# Designing a minibinder against a DOPA 4,5-dioxygenase family protein

The target is a DOPA 4,5-dioxygenase family protein from Pseudomonadota.

Target sequence: MPRRPENIYPRYHAHVYFGPATVEQARALRELAMVELASAASIGRFHEKLVGPHPHWSFQMAFGAESFEQVIGWLETKRAGLDVLVHGETGDDYADHTAHAMWLGNDAPLDLSGFTPKNA

Starting binder sequence: QRQPTAAERAADRRLQRRLDRLLDRYIALVQAGLLTQAQIDRILAFYRGLRQRYRDDPDMRDFIQELIQDFREHAEQ

Backbone model:
Amino acid sequence: MPRRPENIYPRYHAHVYFGPATVEQARALRELAMVELASAASIGRFHEKLVGPHPHWSFQMAFGAESFEQVIGWLETKRAGLDVLVHGETGDDYADHTAHAMWLGNDAPLDLSGFTPKNA
Amino acid sequence: QRQPTAAERAADRRLQRRLDRLLDRYIALVQAGLLTQAQIDRILAFYRGLRQRYRDDPDMRDFIQELIQDFREHAEQ
Repeated sequence: MPRRPENIYPRYHAHVYFGPATVEQARALRELAMVELASAASIGRFHEKLVGPHPHWSFQMAFGAESFEQVIGWLETKRAGLDVLVHGETGDDYADHTAHAMWLGNDAPLDLSGFTPKNA
Repeated sequence: QRQPTAAERAADRRLQRRLDRLLDRYIALVQAGLLTQAQIDRILAFYRGLRQRYRDDPDMRDFIQELIQDFREHAEQ
């Protein structure tokens, strides 16, 4: 079972994954998040392309520990089957996408080639 | 350390929406081949200046960093 989100980091990114078959669903979800989570999270760009380590199209949500329960609870209610990577933002990008990665729905392998492990 | 007020968060979100739409226009111009490298550099400098201005606001700083990365990826294609 993929690791489920726990509120043990100072800040988070959540990446909502989608693809061509779910692009309009994801667009509507992002629009809803920009309204309903306006005070809790910064909602990022809508990527109809692969960016960074992500193996799917995505958009980002950035939030602090104080908003964790609100944002994760909202995603559990609203994601409607879209898979979501939730990771800590600890200052170590490699660890944030490995040891600090957590999932709503199914996990996916990340492209880590752009990250340099700080302690390896 | 001061938590932003609801009004400050709302103002930030309005600015984010405006910057988001503005970047969509710049990316469209890049994809159409209508920007010179000097214009691309000026657009990057604008967003980098905003990132510096908001360096102590993690939400806004991270948002602006994403704008910079997205524009660079399109401009380098």

All structures and binding effects described here are computed, and none has been measured.

## Around the target's Arg45

Step 1. What does L23I do in the binder's first helix?

Result: It is predicted to be neutral, so the starting design remains the incumbent, the best so far. Leu23 rests against the target's Arg45, whereas isoleucine, branched closer to the backbone, only grazes it. Backbone hydrogen bonds from binder Arg13 to target Ala38 and from binder Asp20 to Arg45 also disappear, at no evident cost.

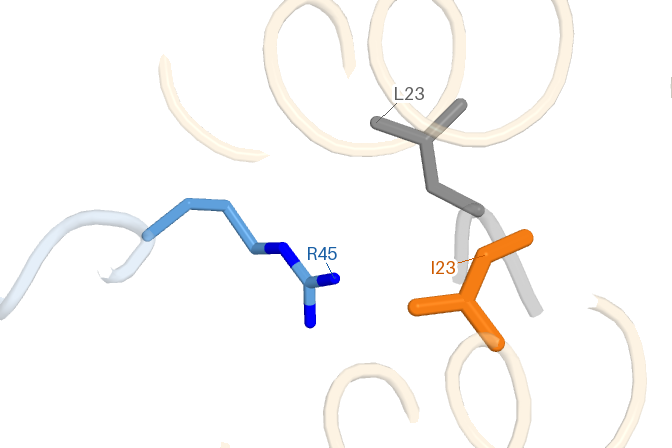
L23I beside the target's Arg45, with the old side chain gray, the new one orange and target residues blue. The close-ups each come from a single predicted structure, whose polar contacts are dashed; some don't hold up in repeat predictions, and the text doesn't count them.

Step 2. What about L23I+I27M+L67F?

Result: This comes out far behind in the prediction and is dropped. The binder's Leu23 and Leu67 both lean on target Arg45, with Ile27 at the fringe, and the variant has no reliable placement on the target. Since L23I alone is tolerated, crowding by Phe67 or Met27 is a possible cause.

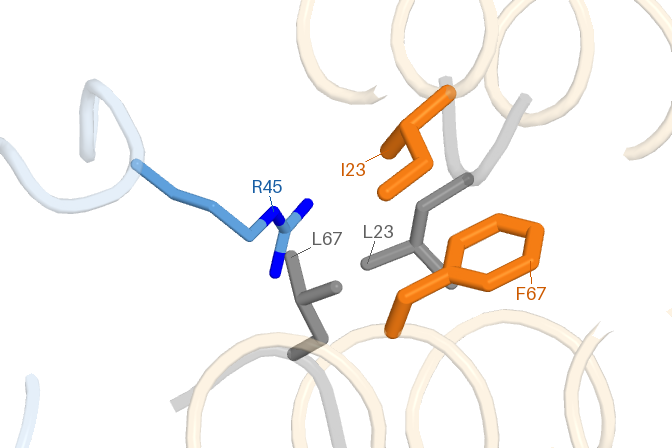
L23I and L67F with the target's Arg45.

## Polar and packing contacts along helices 1 and 3

Step 3. How does Q16Y+D59Q+H74R fare?

Result: It is expected to hurt badly, and the incumbent stays. In the incumbent, Gln16 and His74 hydrogen-bond to the target's Ser42 and Lys49, while Asp59 forms a salt bridge with its Arg11. The variant cannot be docked with confidence. Removing an acid and adding a base may suit this positively charged surface poorly.

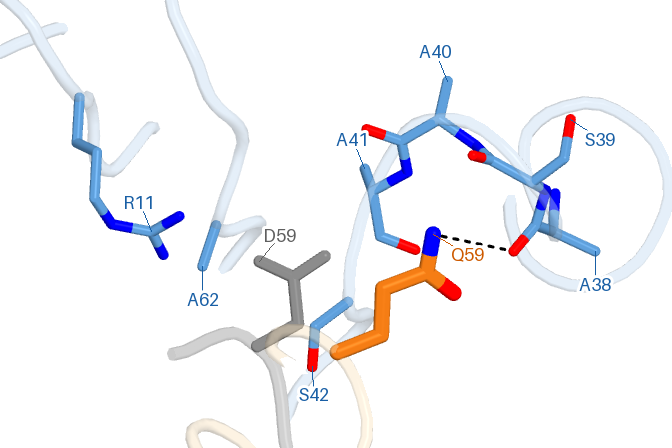
D59Q near target residues including Arg11 and Ser42.

Step 4. What follows from E66D in the binder's third helix?

Result: The design is predicted to bind more tightly and becomes the incumbent. Asp66 keeps the glutamate's hydrogen bonds to target His47 and the Arg45 backbone, but no longer lies against Gly44. Binder residues 62, 70 and 73 gain packing on target His13, Arg45 and Val51 respectively, although the salt bridges of binder Asp59 and Glu73 lapse. The shorter acid may let the helix sit closer.

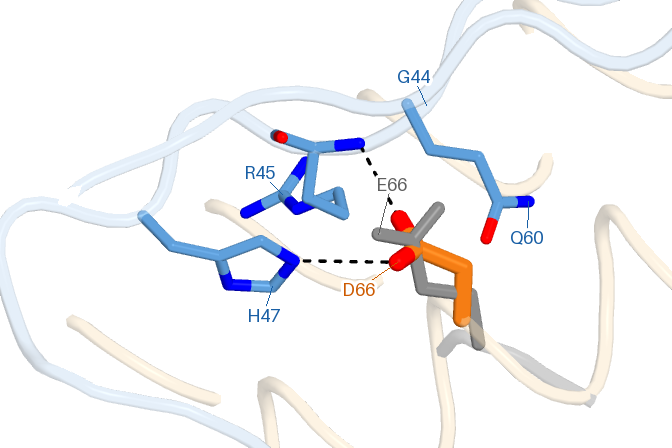
E66D with the target's Gly44, Arg45, His47 and Gln60.

Step 5. Where does Q16A+D70Q+E73Q leave the design?

Result: It falls far behind in the prediction, so the incumbent holds. Alanine cannot make binder Gln16's hydrogen bond to target Ser42, and a neutral amide cannot replace Asp70's salt bridges to target Arg45 and Lys49. Glu73, beside target Lys49 and Val51, also loses its charge. No dependable complex emerges, and the three effects cannot be separated.

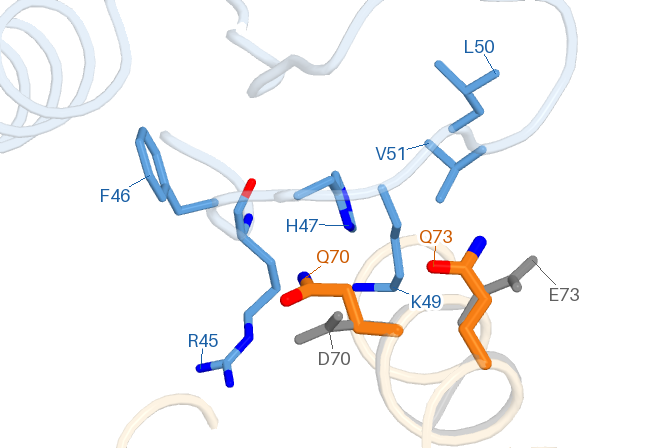
D70Q and E73Q near the target's Arg45, His47, Lys49 and Val51, with the variant laid onto the earlier design's pose.

Step 6. What is the effect of R9V+F63Y+E73V?

Result: The set is predicted to be beneficial, and all three substitutions carry forward. Binder Phe63 hardly reaches target Ile43, but Tyr63 settles against both Ile43 and Gly44. Val9 retreats from target Ser39, and Val73 keeps contact with Lys49 while losing Val51. Binder Asp59 regains its salt bridge to target Arg11. Better coverage of the target loop by tyrosine is a plausible contributor, though it is not tested alone.

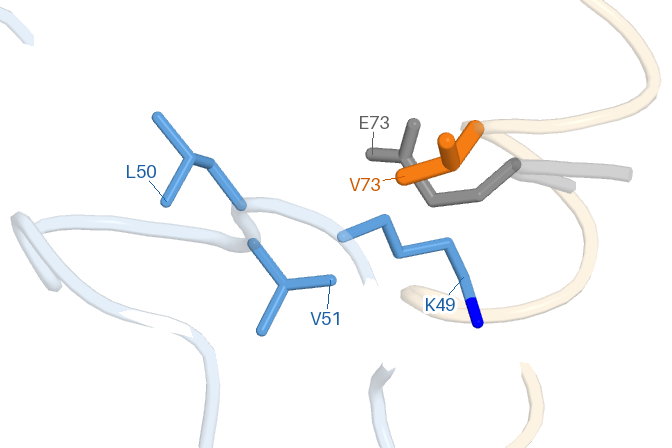
E73V with the target's Lys49, Leu50 and Val51.

## The middle of helix 3 and its surroundings

Step 7. How does D66M compare with the incumbent?

Result: Much weaker binding is predicted, and Asp66 stays. Methionine is longer and largely nonpolar, a poor substitute for a carboxylate that hydrogen-bonds to target His47 and the Arg45 backbone. The binder no longer finds a convincing position, which suggests that this site needs a polar partner.

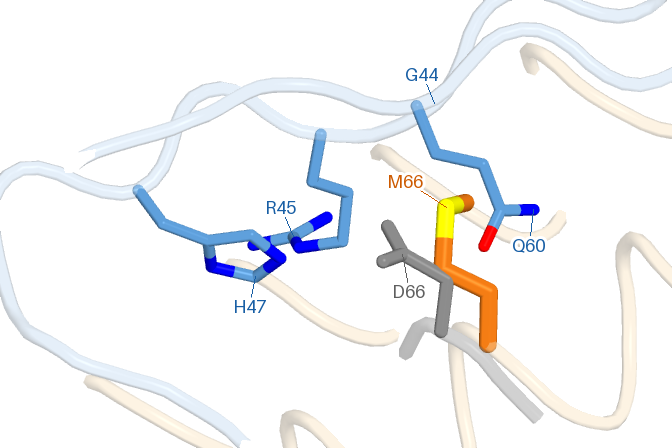
D66M with the target's Gly44, Arg45, His47 and Gln60.

Step 8. What happens with V9L+L23Q+Y63K?

Result: The combination is predicted to be strongly deleterious and is set aside. Binder Val9 has little target contact to lose, but Leu23 packs against target Arg45 and Tyr63 covers Ile43 and Gly44. The variant's binding mode is uncertain. Making those two positions polar, with a new positive charge near Arg45, may be responsible.

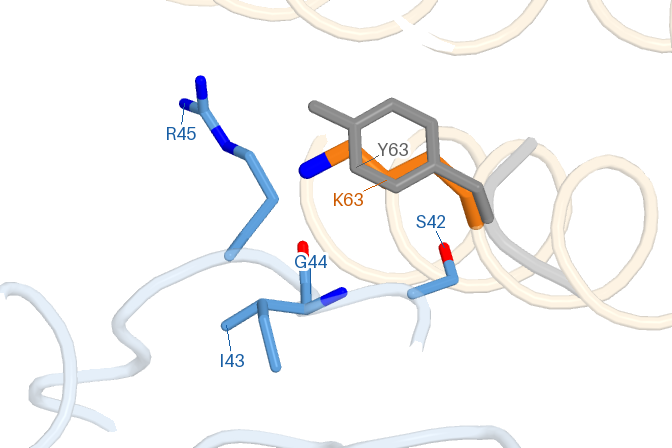
Y63K beside target residues Ser42 to Arg45, with the variant laid onto the earlier design's pose.

Step 9. And A7R+V9R+D66E?

Result: This is expected to hurt greatly, leaving the incumbent in place. Binder Arg7 makes no lasting target contact, Arg9 returns to target Ser39, and Glu66 keeps the aspartate's hydrogen bonds while its packing moves from Arg45 to His47. The direction agrees with step 4's preference for aspartate, but these contacts do not explain so large a drop.

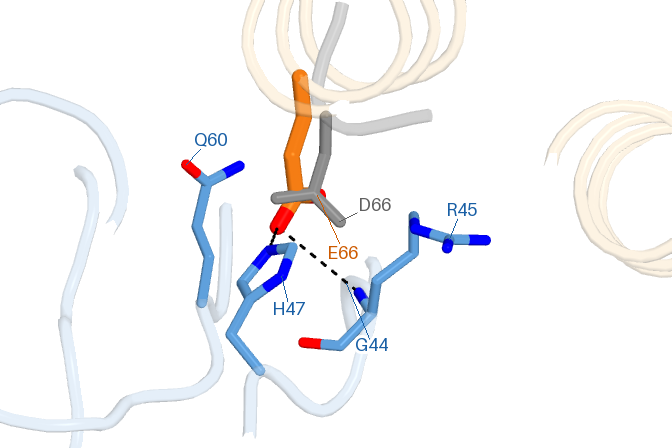
D66E with the target's Gly44, Arg45, His47 and Gln60.

Step 10. What comes of D62Y+Y63T+D66H?

Result: The variant comes out far behind in the prediction and is discarded, with no trustworthy pose. In the incumbent, Asp62 pairs with target Arg11 and hydrogen-bonds to His13, Tyr63 covers Ile43 and Gly44, and Asp66 engages Arg45 and His47. Exchanging both acids for rings while shrinking the tyrosine probably disrupts this whole stretch.

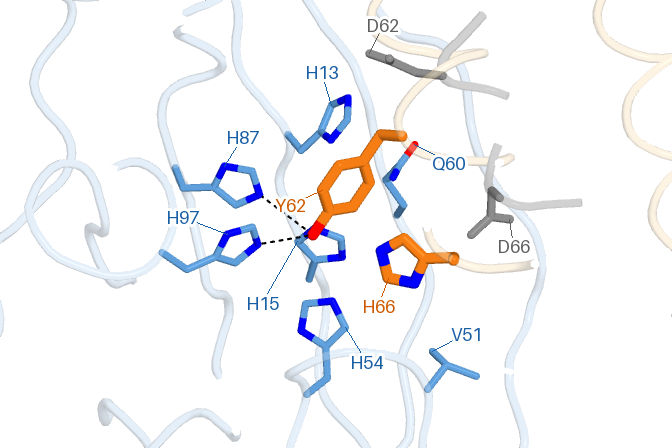
D62Y and D66H near target residues including His13, His15, Val51 and Gln60.

Step 11. What does D62H do alone?

Result: It is predicted to bind far more weakly, so Asp62 is kept. The binder's histidine still hydrogen-bonds to and rests on target His13, but loses the Arg11 salt bridge and contact with target Ala62. Binder Gln3 and Asp59 also lose packing. The acid's pairing with Arg11 seems to outweigh any repulsion from the target's nearby Glu89.

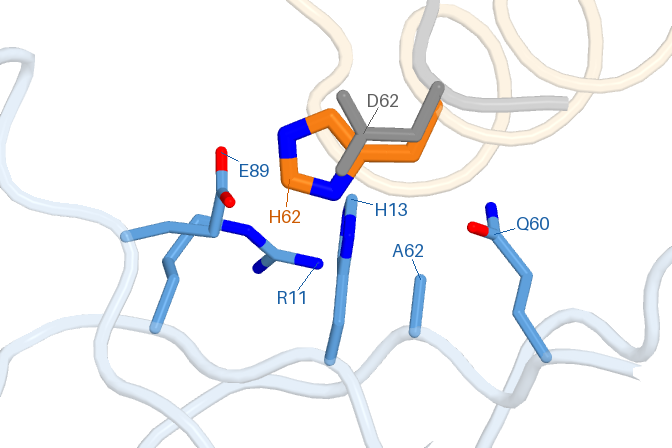
D62H with the target's Arg11, His13, Gln60, Ala62 and Glu89.

## The two ends of the interface

Step 12. How does the design respond to Q3N+D70Q+H74A?

Result: The change is predicted to be highly deleterious and is not adopted. It shortens binder Gln3, which touches the target's Glu66, and His74, which lies against target Lys49, and it neutralizes Asp70. No credible complex is modelled. D70Q also appears in step 5, casting suspicion on the loss of its salt bridges without isolating it.

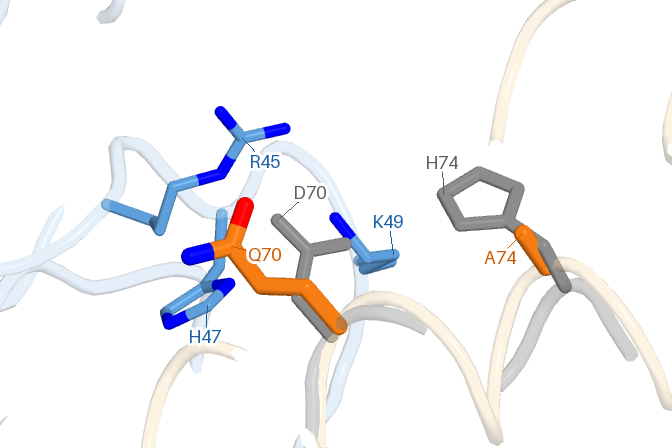
D70Q and H74A near the target's Arg45, His47 and Lys49, with the variant laid onto the earlier design's pose.

Step 13. What does P58Y change in the binder's third helix?

Result: It comes out level in the prediction, and the incumbent keeps its proline. Both residues rest against the target's Arg11, so there appears to be room for an aromatic ring but little to gain from it.

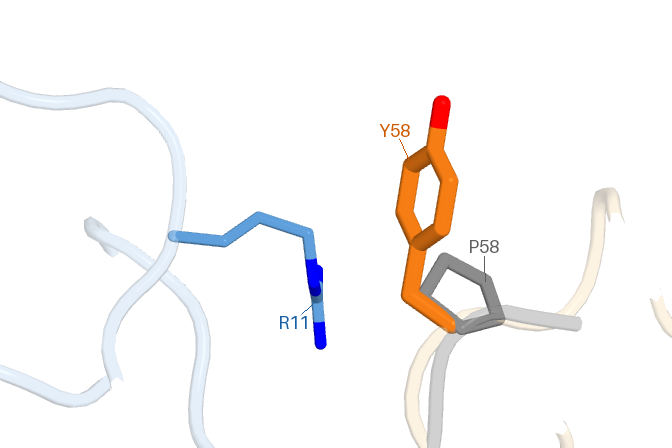
P58Y beside the target's Arg11.

Step 14. How does Q3R+D62Q+L67V perform?

Result: Far weaker binding is expected, and the incumbent stands. Arginine at binder position 3 could in principle pair with the target's Glu66, but the variant has no well-defined docking position. Gln62 lacks the charge that pairs with target Arg11, echoing step 11, and Val67 may be too short to reach Arg45 as leucine does.

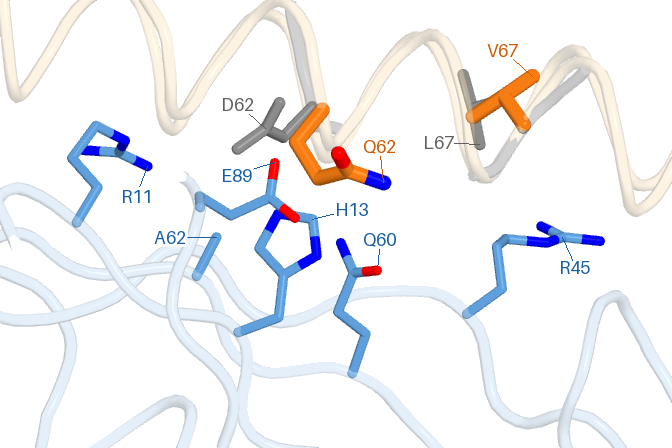
D62Q and L67V near the target's Arg11, His13 and Arg45, with the variant laid onto the earlier design's pose.

## Helix 1 and the periphery

Step 15. What is the outcome of L22E+L23M+Q69L?

Result: The trio comes out ahead in the prediction and forms the new incumbent. Binder Met23 packs against target Arg45 as leucine did, while Glu22 and Leu69 have no persistent target contact. Binder Asp20 and Asp66 lose some packing on Arg45. The contacts do not account for the gain, and no single substitution can be credited.

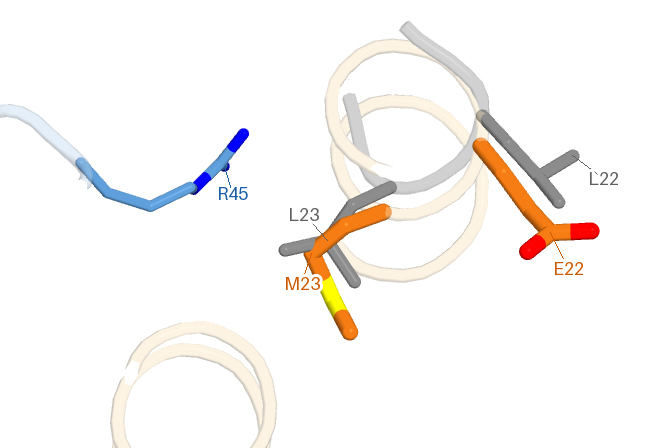
L23M and L22E with the target's Arg45.

Step 16. What about R13N in the binder?

Result: It is expected to hurt severely, so arginine is retained. Binder Arg13 hydrogen-bonds to the backbone of target Ala38 and Ala41, where a helix gives way to a loop, and lies against Ser42. Asparagine holds none of these contacts, presumably because it is too short.

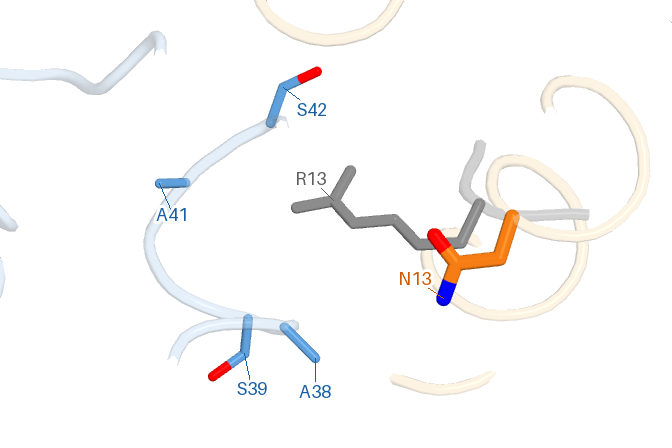
R13N with the target's Ala38, Ser39, Ala41 and Ser42.

Step 17. What does T36S do in a binder loop?

Result: The substitution is predicted to be neutral and is not kept. Neither threonine nor serine makes steady contact with the target, consistent with a conservative change away from the interface.

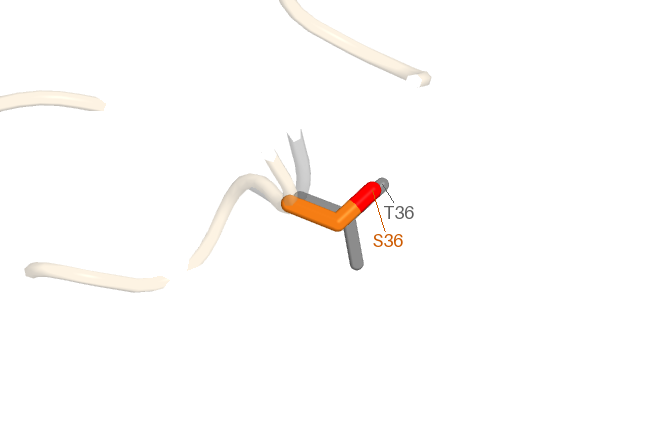
T36S, with no target residue close enough to be drawn.

## The complete interface

The best design is the incumbent from step 15, carrying R9V+L22E+L23M+F63Y+E66D+Q69L+E73V. It is predicted to bind far more tightly than the starting design, and its interface is modelled with confidence.

Final binder sequence: QRQPTAAEVAADRRLQRRLDREMDRYIALVQAGLLTQAQIDRILAFYRGLRQRYRDDPDMRDYIQDLILDFRVHAEQ

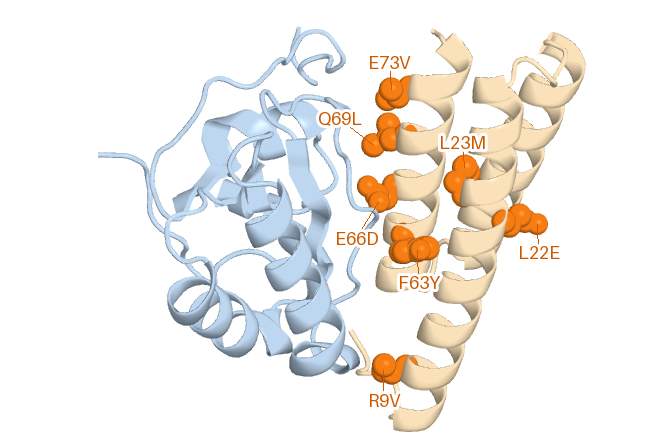
The whole final complex, with the target pale blue, the binder pale orange and side chains that differ from the start as orange spheres.

What does this target want from a binder? The predictions favor acidic side chains facing its Arg11, Arg45, His47 and Lys49, together with a long arginine reaching the backbone at Ala38 and Ala41. Single substitutions give the clearest support for the binder's Arg13, Asp62 and Asp66, with aspartate preferred to glutamate at 66.

Binder Asp20, Asp24, Asp59 and Asp70 supply further salt bridges, and Gln16 hydrogen-bonds to target Ser42, though none is tested alone. The favored designs also place nonpolar side chains at 23 and 67 against target Arg45, and tyrosine at 63 over Ile43 and Gly44. Binder positions 36 and 58 tolerate the substitutions tried.

The predictions argue against shortening Arg13, removing the charge at 62 or putting methionine at 66. Less directly, they discourage neutralizing Asp70, resizing Leu67 or bringing positive charge close to the target's Arg45.